The starting design is a 90-residue helical minibinder, modelled against a predicted transcriptional regulator from Eubacteriales. Its poses and binding outcomes all come from computation, with none observed in an experiment.

Target: MIKYDRFWVTMKERGITQYDLYEHYEITRSLLDRLRKNKNIEIFTIDRLCSILHCDIEDIVEHIPDPDEMNNNPKEISEKNSSSSENKKNSL

Starting design: NSIKEILDKVIDEMDDLAMEFIFGEEDEEEALAASEEEEEEKRREVPELFRKYRRKVREIAKSAEDEDEAKRELLDVLEEFVEEIERVRQ

Modelled complex:
């Protein structure tokens, strides 16, 4: 499944609010609602969000394997983490 | 920095409230259909309130030296913002 939880985190880390996206970047309320509800979003829209937030796709979208995937991946990618170390990267 | 974390949470809450106001209980369609002057006026006032209060909380966090005092002040401003949103709503 696809989740956009990272988008909301990235948005806040960049100091950009939903208001900013709506008012200054012409992001529609419908799009924000889709992001909130983890609905289908076109890849070129993801590209646009990356441009606005100055980030990469993995900072917006997360793939979460379904529980019934037979890949016997018990520990799960969810914690291979690292790259997500979130290391705020305070702007170096 | 704990103050920064509190600041971020307060701004997040204010942002959610402002956008909830703009969305209403519905996506934009119903708000646009009502396109009355009252609705248009509310749409202009809420962004102004959000910008005003976002500036206030950022200034508090910037000048704060005591974490507990900063938290108290930031929450007070958040409550004030909620009251303003409620006032604009009715």
């Amino acid at each position: 499944m696809i989740k956009y939880d990272r988008f909301w985190v990235t948005m806040k880390e960049r100091g950009i609010t939903q208001y900013d996206l709506y008012e200054h970047y012409e992001i529609t309320r419908s799009l924000l609602d889709r992001l909130r509800k983890n609905k289908n979003i076109e890849i070129f829209t993801i590209d646009r969000l990356c441009s606005i937030l100055h980030c990469d796709i993995e900072d917006i979208v997360e793939h979460i394997p379904d529980p019934d995937e037979m890949n016997n991946n018990p520990k799960e990618i969810s914690e291979k983490n690292s790259s997500s170390s979130e290391n705020k990267k305070n702007s170096l | 920095n704990s103050i920064k974390e509190i600041l971020d949470k307060v701004i997040d809450e204010m942002d959610d409230l402002a956008m909830e106001f703009i969305f209403g209980e519905e996506d934009e369609e119903e708000a646009l259909a009502a396109s009355e002057e009252e609705e248009e006026e509310k749409r202009r006032e809420v962004p102004e309130l959000f910008r005003k209060y976002r500036r206030k909380v950022r200034e508090i966090a910037k000048s704060a030296e005591d974490e507990d005092e900063a938290k108290r002040e930031l929450l007070d401003v958040l409550e004030e913002f909620v009251e303003e949103i409620e006032r604009v709503r009715q």

Along the binder's first helix, Asp12 forms a salt bridge with target Lys12. Asp15 rests against target Thr17 and Gln18, hydrogen-bonding to Gln18 and to the backbone of Gln18 and Tyr19, while Asp16 also bonds to Gln18. Binder Met19 lies across target Gln18, Tyr19 and Tyr22, Ile22 meets target Tyr22, and Phe23 leans on target Arg29.

From the second helix, Pro47, Phe50 and Arg51 gather around target Tyr19. Arg51 also hydrogen-bonds to it, Phe50 reaches target Thr17, and Arg54 pairs with target Asp20. Each trial alters the parent sequence, meaning the best design so far.

Q: In trial 1, does F23L+E28N+R51K make this a weaker binder?

A: Not weaker, just equivalent in prediction. Binder Leu23 keeps phenylalanine's contact with target Arg29 and adds target Leu32. Lys51 still lies against target Tyr19 but lacks arginine's hydrogen bond, and binder position 28 stays off the interface. Neither the ring nor that bond seems essential here. The starting design remains the parent sequence.

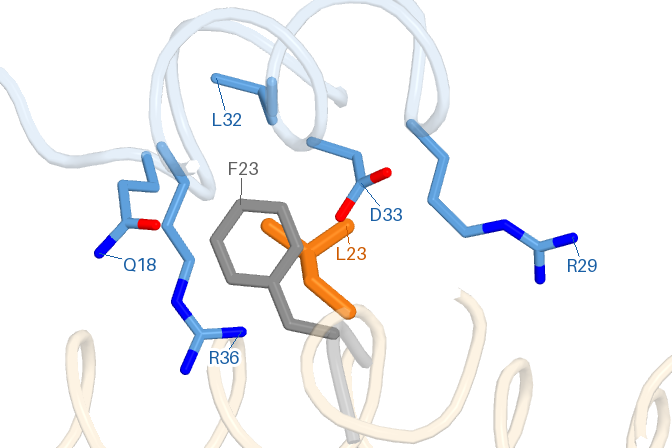
F23L near target Arg29 and Leu32, with the old binder overlaid on the new pose, the old side chain gray, the new orange and target residues blue. In every panel, a dashed line is a polar contact in that particular model; only those that persist from model to model count as bonds in the text.

Q: Does I22G+L32K+R51N, in trial 2, favour or disfavour binding?

A: It disfavours predicted binding, and no reliable pose emerges. Glycine removes the side chain that met target Tyr22 and may loosen the first helix. Asparagine shortens the binder's reach toward target Tyr19, while binder Leu32, in a loop, had no lasting contact. The blame cannot be divided, and none is kept.

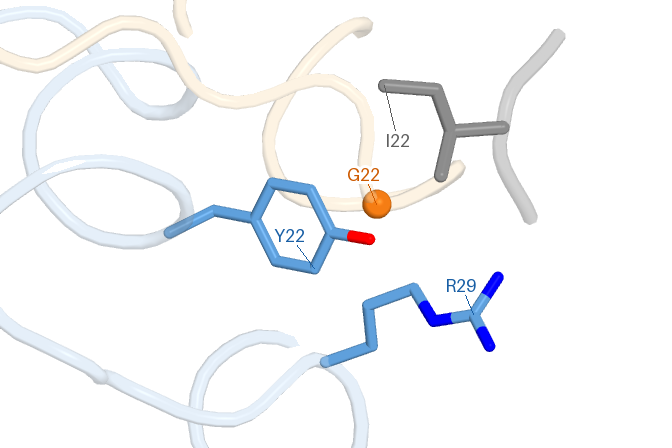
I22G beside target Tyr22 and Arg29, with the variant overlaid on the earlier pose.

Q: How does I22F+F23K+R54K affect recognition in trial 3?

A: Modelled recognition suffers, leaving the placement uncertain. Binder Phe22 brings more bulk where isoleucine met target Tyr22, and Lys23 could repel target Arg29. Lys54 keeps its charge but may not reproduce arginine's pairing with target Asp20. The set is dropped.

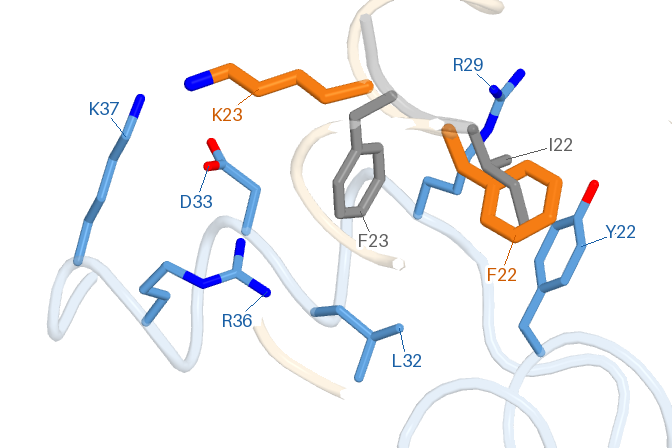
F23K and I22F near target Tyr22 and Arg29, with the variant superimposed on the earlier pose.

Q: Is the binder weaker with trial 4's F23Y+D27V+R43I?

A: Yes, it is predicted to be weaker, with no dependable docking. Tyrosine adds a hydroxyl to the ring that leaned on target Arg29. Binder Asp27 and Arg43 had no regular target partners, so the old contacts say little about why this fails. The parent sequence stands.

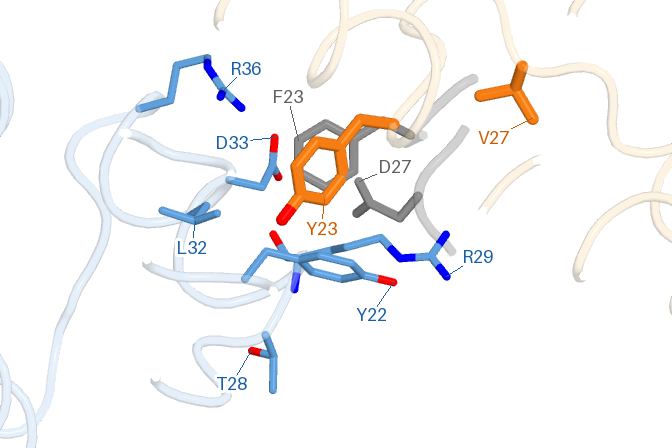
F23Y and D27V near target Tyr22, Arg29 and Leu32.

Q: Trial 5 makes D15S+M19L+R43K. Is binding helped or hindered?

A: It is hindered in the model, which cannot settle on a pose. Serine probably cannot span binder Asp15's hydrogen bonds to target Gln18 and Tyr19. Branched leucine may fit less well than flexible methionine across those residues and target Tyr22. R43K is a conservative substitution outside the contacts. All are discarded.

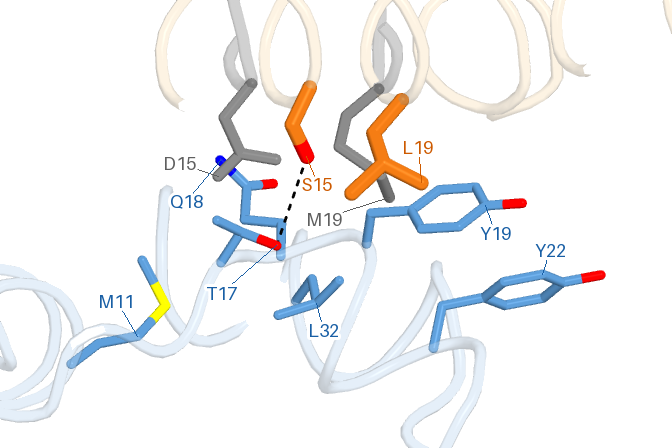
M19L and D15S beside target Thr17, Gln18, Tyr19 and Tyr22.

Q: What happens to recognition with D12K+E28L+R51D in trial 6?

A: It is predicted to decline, and the binding mode becomes unclear. The binder now offers lysine to target Lys12, exchanging a salt bridge for possible repulsion. Asp51 replaces the long side chain that lay on target Tyr19, and position 28 had no partner. No substitution is isolated, and none is retained.

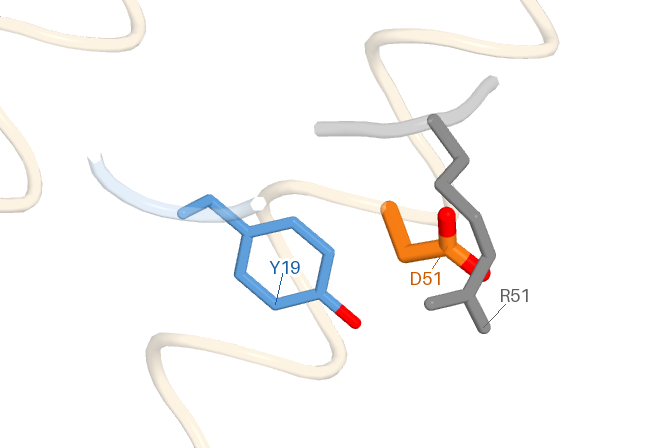
R51D beside target Tyr19.

Q: Does I22A+F23D+F50N weaken the binder in trial 7?

A: Yes, by prediction, and no trustworthy complex forms. The binder gives up hydrophobic side chains that met target Tyr22, Arg29, Thr17 and Tyr19. Asp23 could in principle attract target Arg29, but any such benefit appears insufficient. The parent sequence is unchanged.

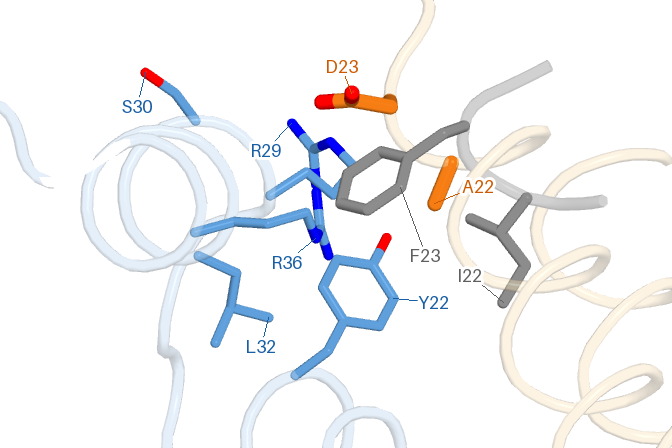
F23D and I22A near target Tyr22 and Arg29.

Q: Does binding gain or lose from trial 8's D12F+M19D+D27V?

A: It loses in the calculation, without a well-defined pose. Binder Phe12 cannot form the salt bridge to target Lys12. Asp19 puts a charge where methionine lay against target Tyr19 and Tyr22, probably a costly place to bury one. Binder position 27 had no contact to lose. The set is rejected.

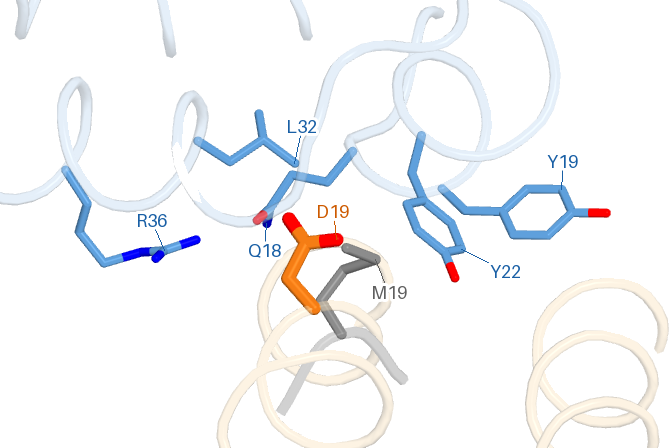
M19D near target Gln18, Tyr19 and Tyr22, with the variant placed on the earlier pose.

Q: How well is the target recognised after D12Q+E28Y+F50W in trial 9?

A: Less well, the model suggests, and the docking is unresolved. Glutamine removes the charge facing target Lys12, and Tyr28 changes a binder position with no partner. Tryptophan may be too large where binder Phe50 met target Thr17 and Tyr19, though that remains an inference. Nothing carries forward.

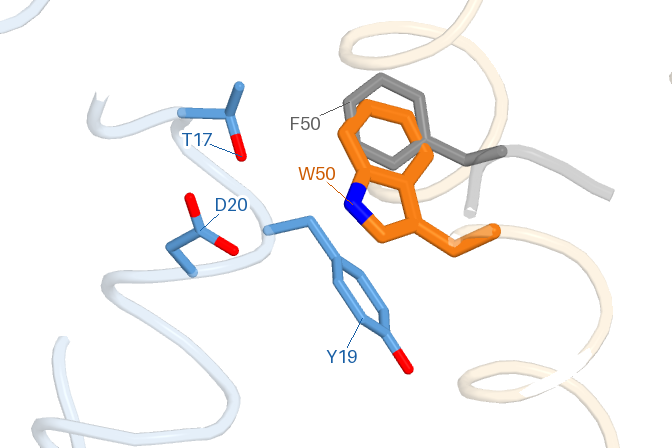
F50W beside target Thr17, Tyr19 and Asp20.

Q: Does trial 10's K4R+L32G+P47G give a weaker binder?

A: Not weaker; stronger, in fact, as predicted. Binder Gly47 only grazes target Tyr19, where proline sat against it, and positions 4 and 32 have no lasting contact before or after. The contacts do not explain the gain, although replacing proline might let the second helix settle differently. This becomes the parent sequence, in which binder Phe23 also meets target Tyr22, Arg54 bonds to target Thr17, and Arg58 brushes target Gly15.

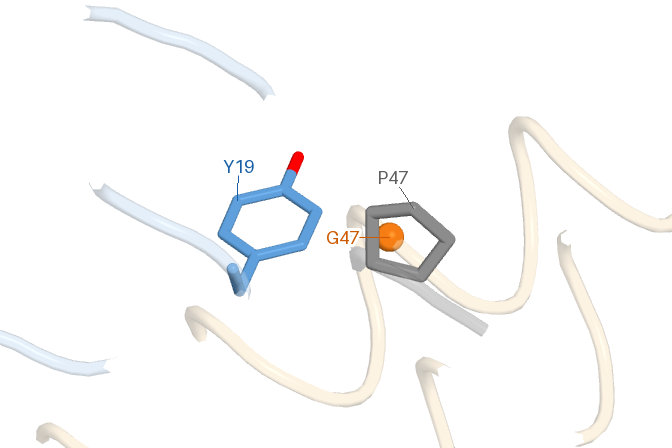
P47G beside target Tyr19.

Q: Is F23Y+R54Q+R58T, in trial 11, favourable or unfavourable?

A: It is unfavourable for predicted binding. Binder Tyr23 stays against target Arg29 and gains a backbone hydrogen bond with it, but leaves target Tyr22. Gln54 loses both the salt bridge to target Asp20 and the bond to Thr17, and Thr58 no longer reaches target Gly15. These losses plausibly outweigh the new bond, and the set is dropped.

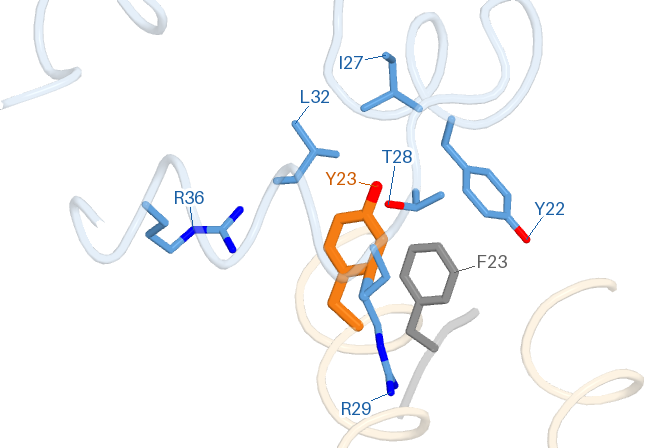
F23Y near target Tyr22, Arg29 and Leu32.

Q: What does D12N+R51S+R58Y do to recognition in trial 12?

A: Modelled recognition looks essentially the same. Binder Asn12 touches target Lys12 without a salt bridge, Ser51 gives up the hydrogen bond and most contact with target Tyr19, and Tyr58 loses the light touch on target Gly15. Those interactions therefore seem dispensable in this setting. The parent sequence stays.

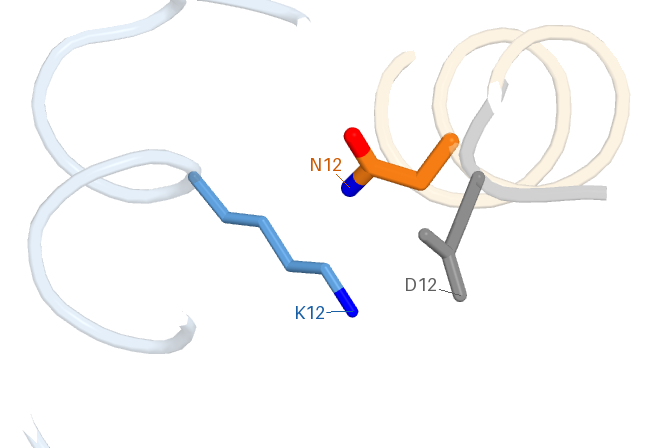
D12N beside target Lys12.

Q: In trial 13, is F23L+F50S+R51G weakening?

A: Yes, the predicted loss is large, and no credible pose remains. Leucine at binder position 23 and a small residue at 51 have each been tolerated in other combinations. Suspicion thus falls on Ser50, which removes the ring against target Thr17 and Tyr19, although Gly51 could also destabilise the helix. None is kept.

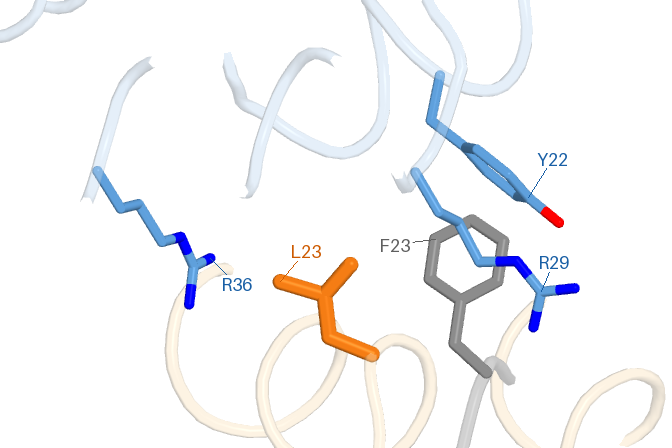
F23L near target Tyr22, Arg29 and Arg36.

Q: Does trial 14's K9S+A18I+R51E work for or against binding?

A: It strongly favours predicted binding. Binder Ile18 reaches target Tyr19, which alanine did not, while position 9 stays out of contact. Glu51 gives up arginine's interactions with that tyrosine and sits near the like-charged target Asp20, and binder Met19 loses target Tyr22. The new hydrophobic contact is the likeliest benefit, but no trial separates it from its companions. All three enter the parent sequence.

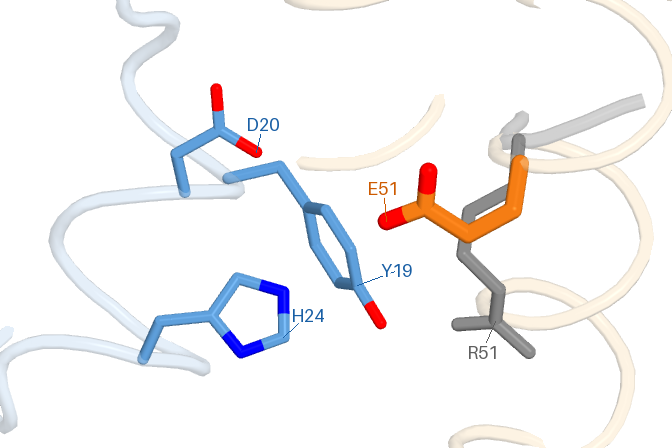
R51E near target Tyr19, Asp20 and His24.

Q: How does recognition respond to D8S+D15K+E26L in trial 15?

A: It falls sharply in prediction, with no convincing placement. Binder Asp8 and Glu26 had no steady partners, which points toward D15K. Lysine cannot accept the hydrogen bonds that aspartate can take from the backbone at target Gln18 and Tyr19. The parent sequence holds.

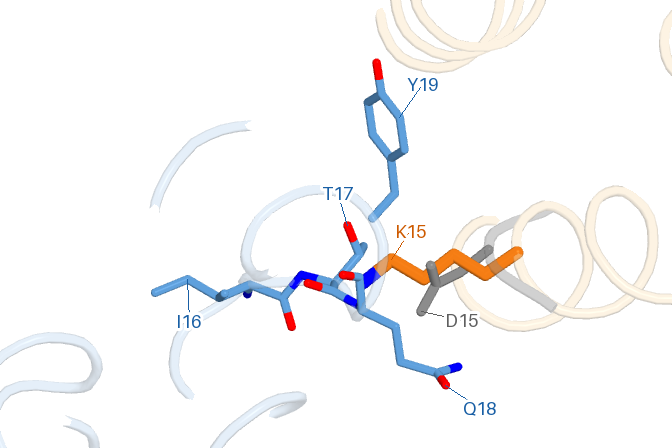
D15K near target Thr17, Gln18 and Tyr19, with the variant overlaid on the earlier pose.

Q: Does the binder weaken with D8I+R43H+E79R in trial 16?

A: No, it is predicted to strengthen. Binder Ile8 makes a faint new contact with target Lys12, His43 loses arginine's faint one with target Tyr22, and Arg79, in the third helix, has no partner. Meanwhile binder Arg4 gains a hydrogen bond to the backbone of target Glu13, so the start of the first helix may be better seated. The set joins the parent sequence.

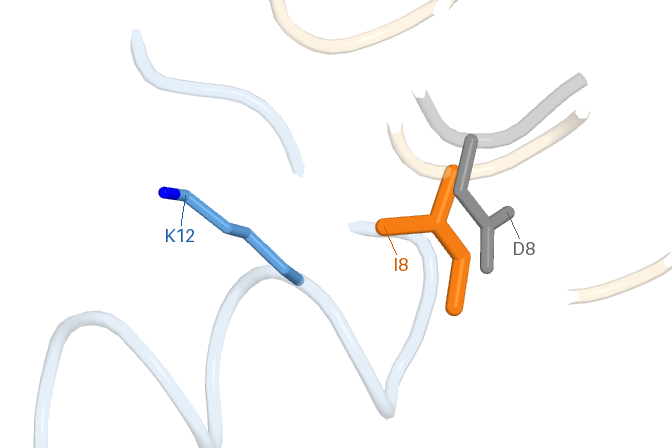
D8I beside target Lys12.

Q: Trial 17 makes D15Q+M19S+R54Y. Does this favour or disfavour binding?

A: It heavily disfavours computed binding, and the pose becomes unreliable. Binder Gln15 is longer than aspartate and uncharged, so it may miss the bonds to target Gln18 and Tyr19. Ser19 offers those residues less surface than methionine, and Tyr54 cannot form the salt bridge to target Asp20. The set is discarded.

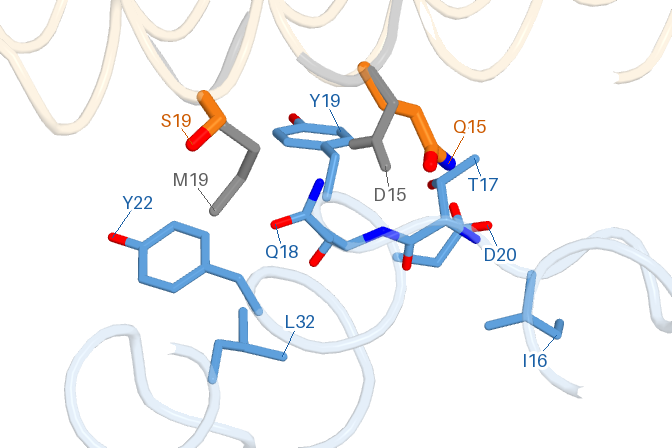
D15Q and M19S near target Gln18, Tyr19 and Asp20, with the variant superimposed on the earlier pose.

Q: What is the effect of I6F+V82A+E86A on recognition in trial 18?

A: Predicted recognition is about the same. Binder position 6, in the first helix, and positions 82 and 86, in the third, make no lasting target contact before or after, consistent with that result. The parent sequence is retained.

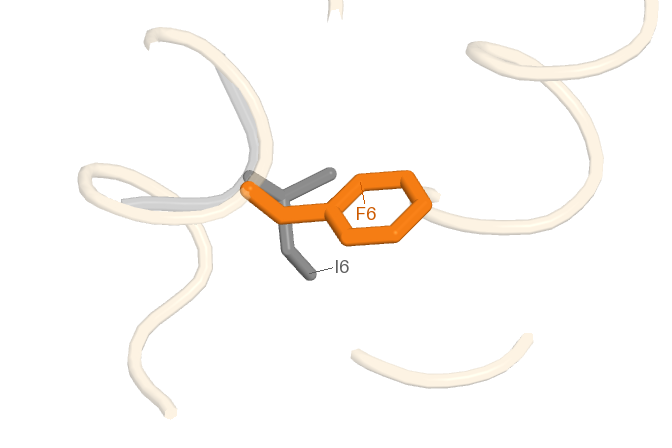
I6F, with no target residue near enough to be drawn.

The best design overall comes from trial 16 and carries K4R+D8I+K9S+A18I+L32G+R43H+P47G+R51E+E79R. Its predicted binding is far better than the starting design's, and its interface is modelled with confidence.

Final design: NSIREILISVIDEMDDLIMEFIFGEEDEEEAGAASEEEEEEKHREVGELFEKYRRKVREIAKSAEDEDEAKRELLDVLREFVEEIERVRQ

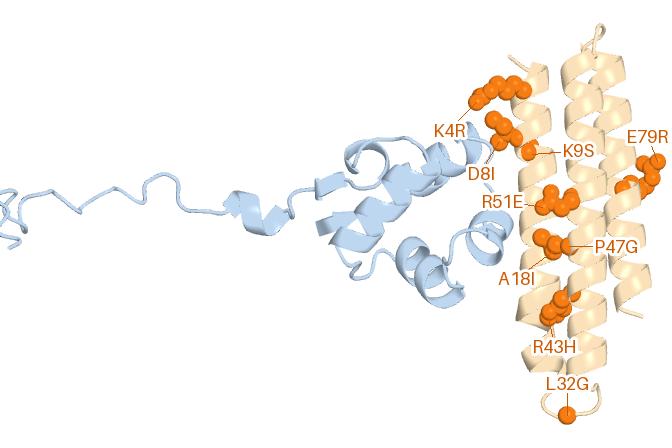
The final complex, with the target pale blue, the binder pale orange and side chains that differ from the start shown as orange spheres.

What this target wants, by these predictions, is hydrophobic cover around its Tyr19 with polar anchors alongside. In the final design, binder Ile18, Met19, Ile22 and Phe50 all meet that tyrosine, while Phe23 covers target Tyr22 and Arg29. The predictions favour aspartate at binder position 15, bonded to target Gln18 and the neighbouring backbone with Asp16 assisting, and arginine at 54, paired with target Asp20. At the edges, binder Asp12 pairs with target Lys12, and Arg4 and Arg58 bond to the backbone of target Glu13 and Gly15.

There appears to be latitude at binder positions 12, 23, 51 and 58, where some replacements are tolerated. Glu51 is carried along despite facing a like charge, which does not show that the charge helps. The predictions argue against small or polar residues in the hydrophobic cluster, extra bulk at 22 or 50, and any of the tested replacements for Asp15, Met19 or Arg54. Because the substitutions come in groups, each of these preferences remains an inference.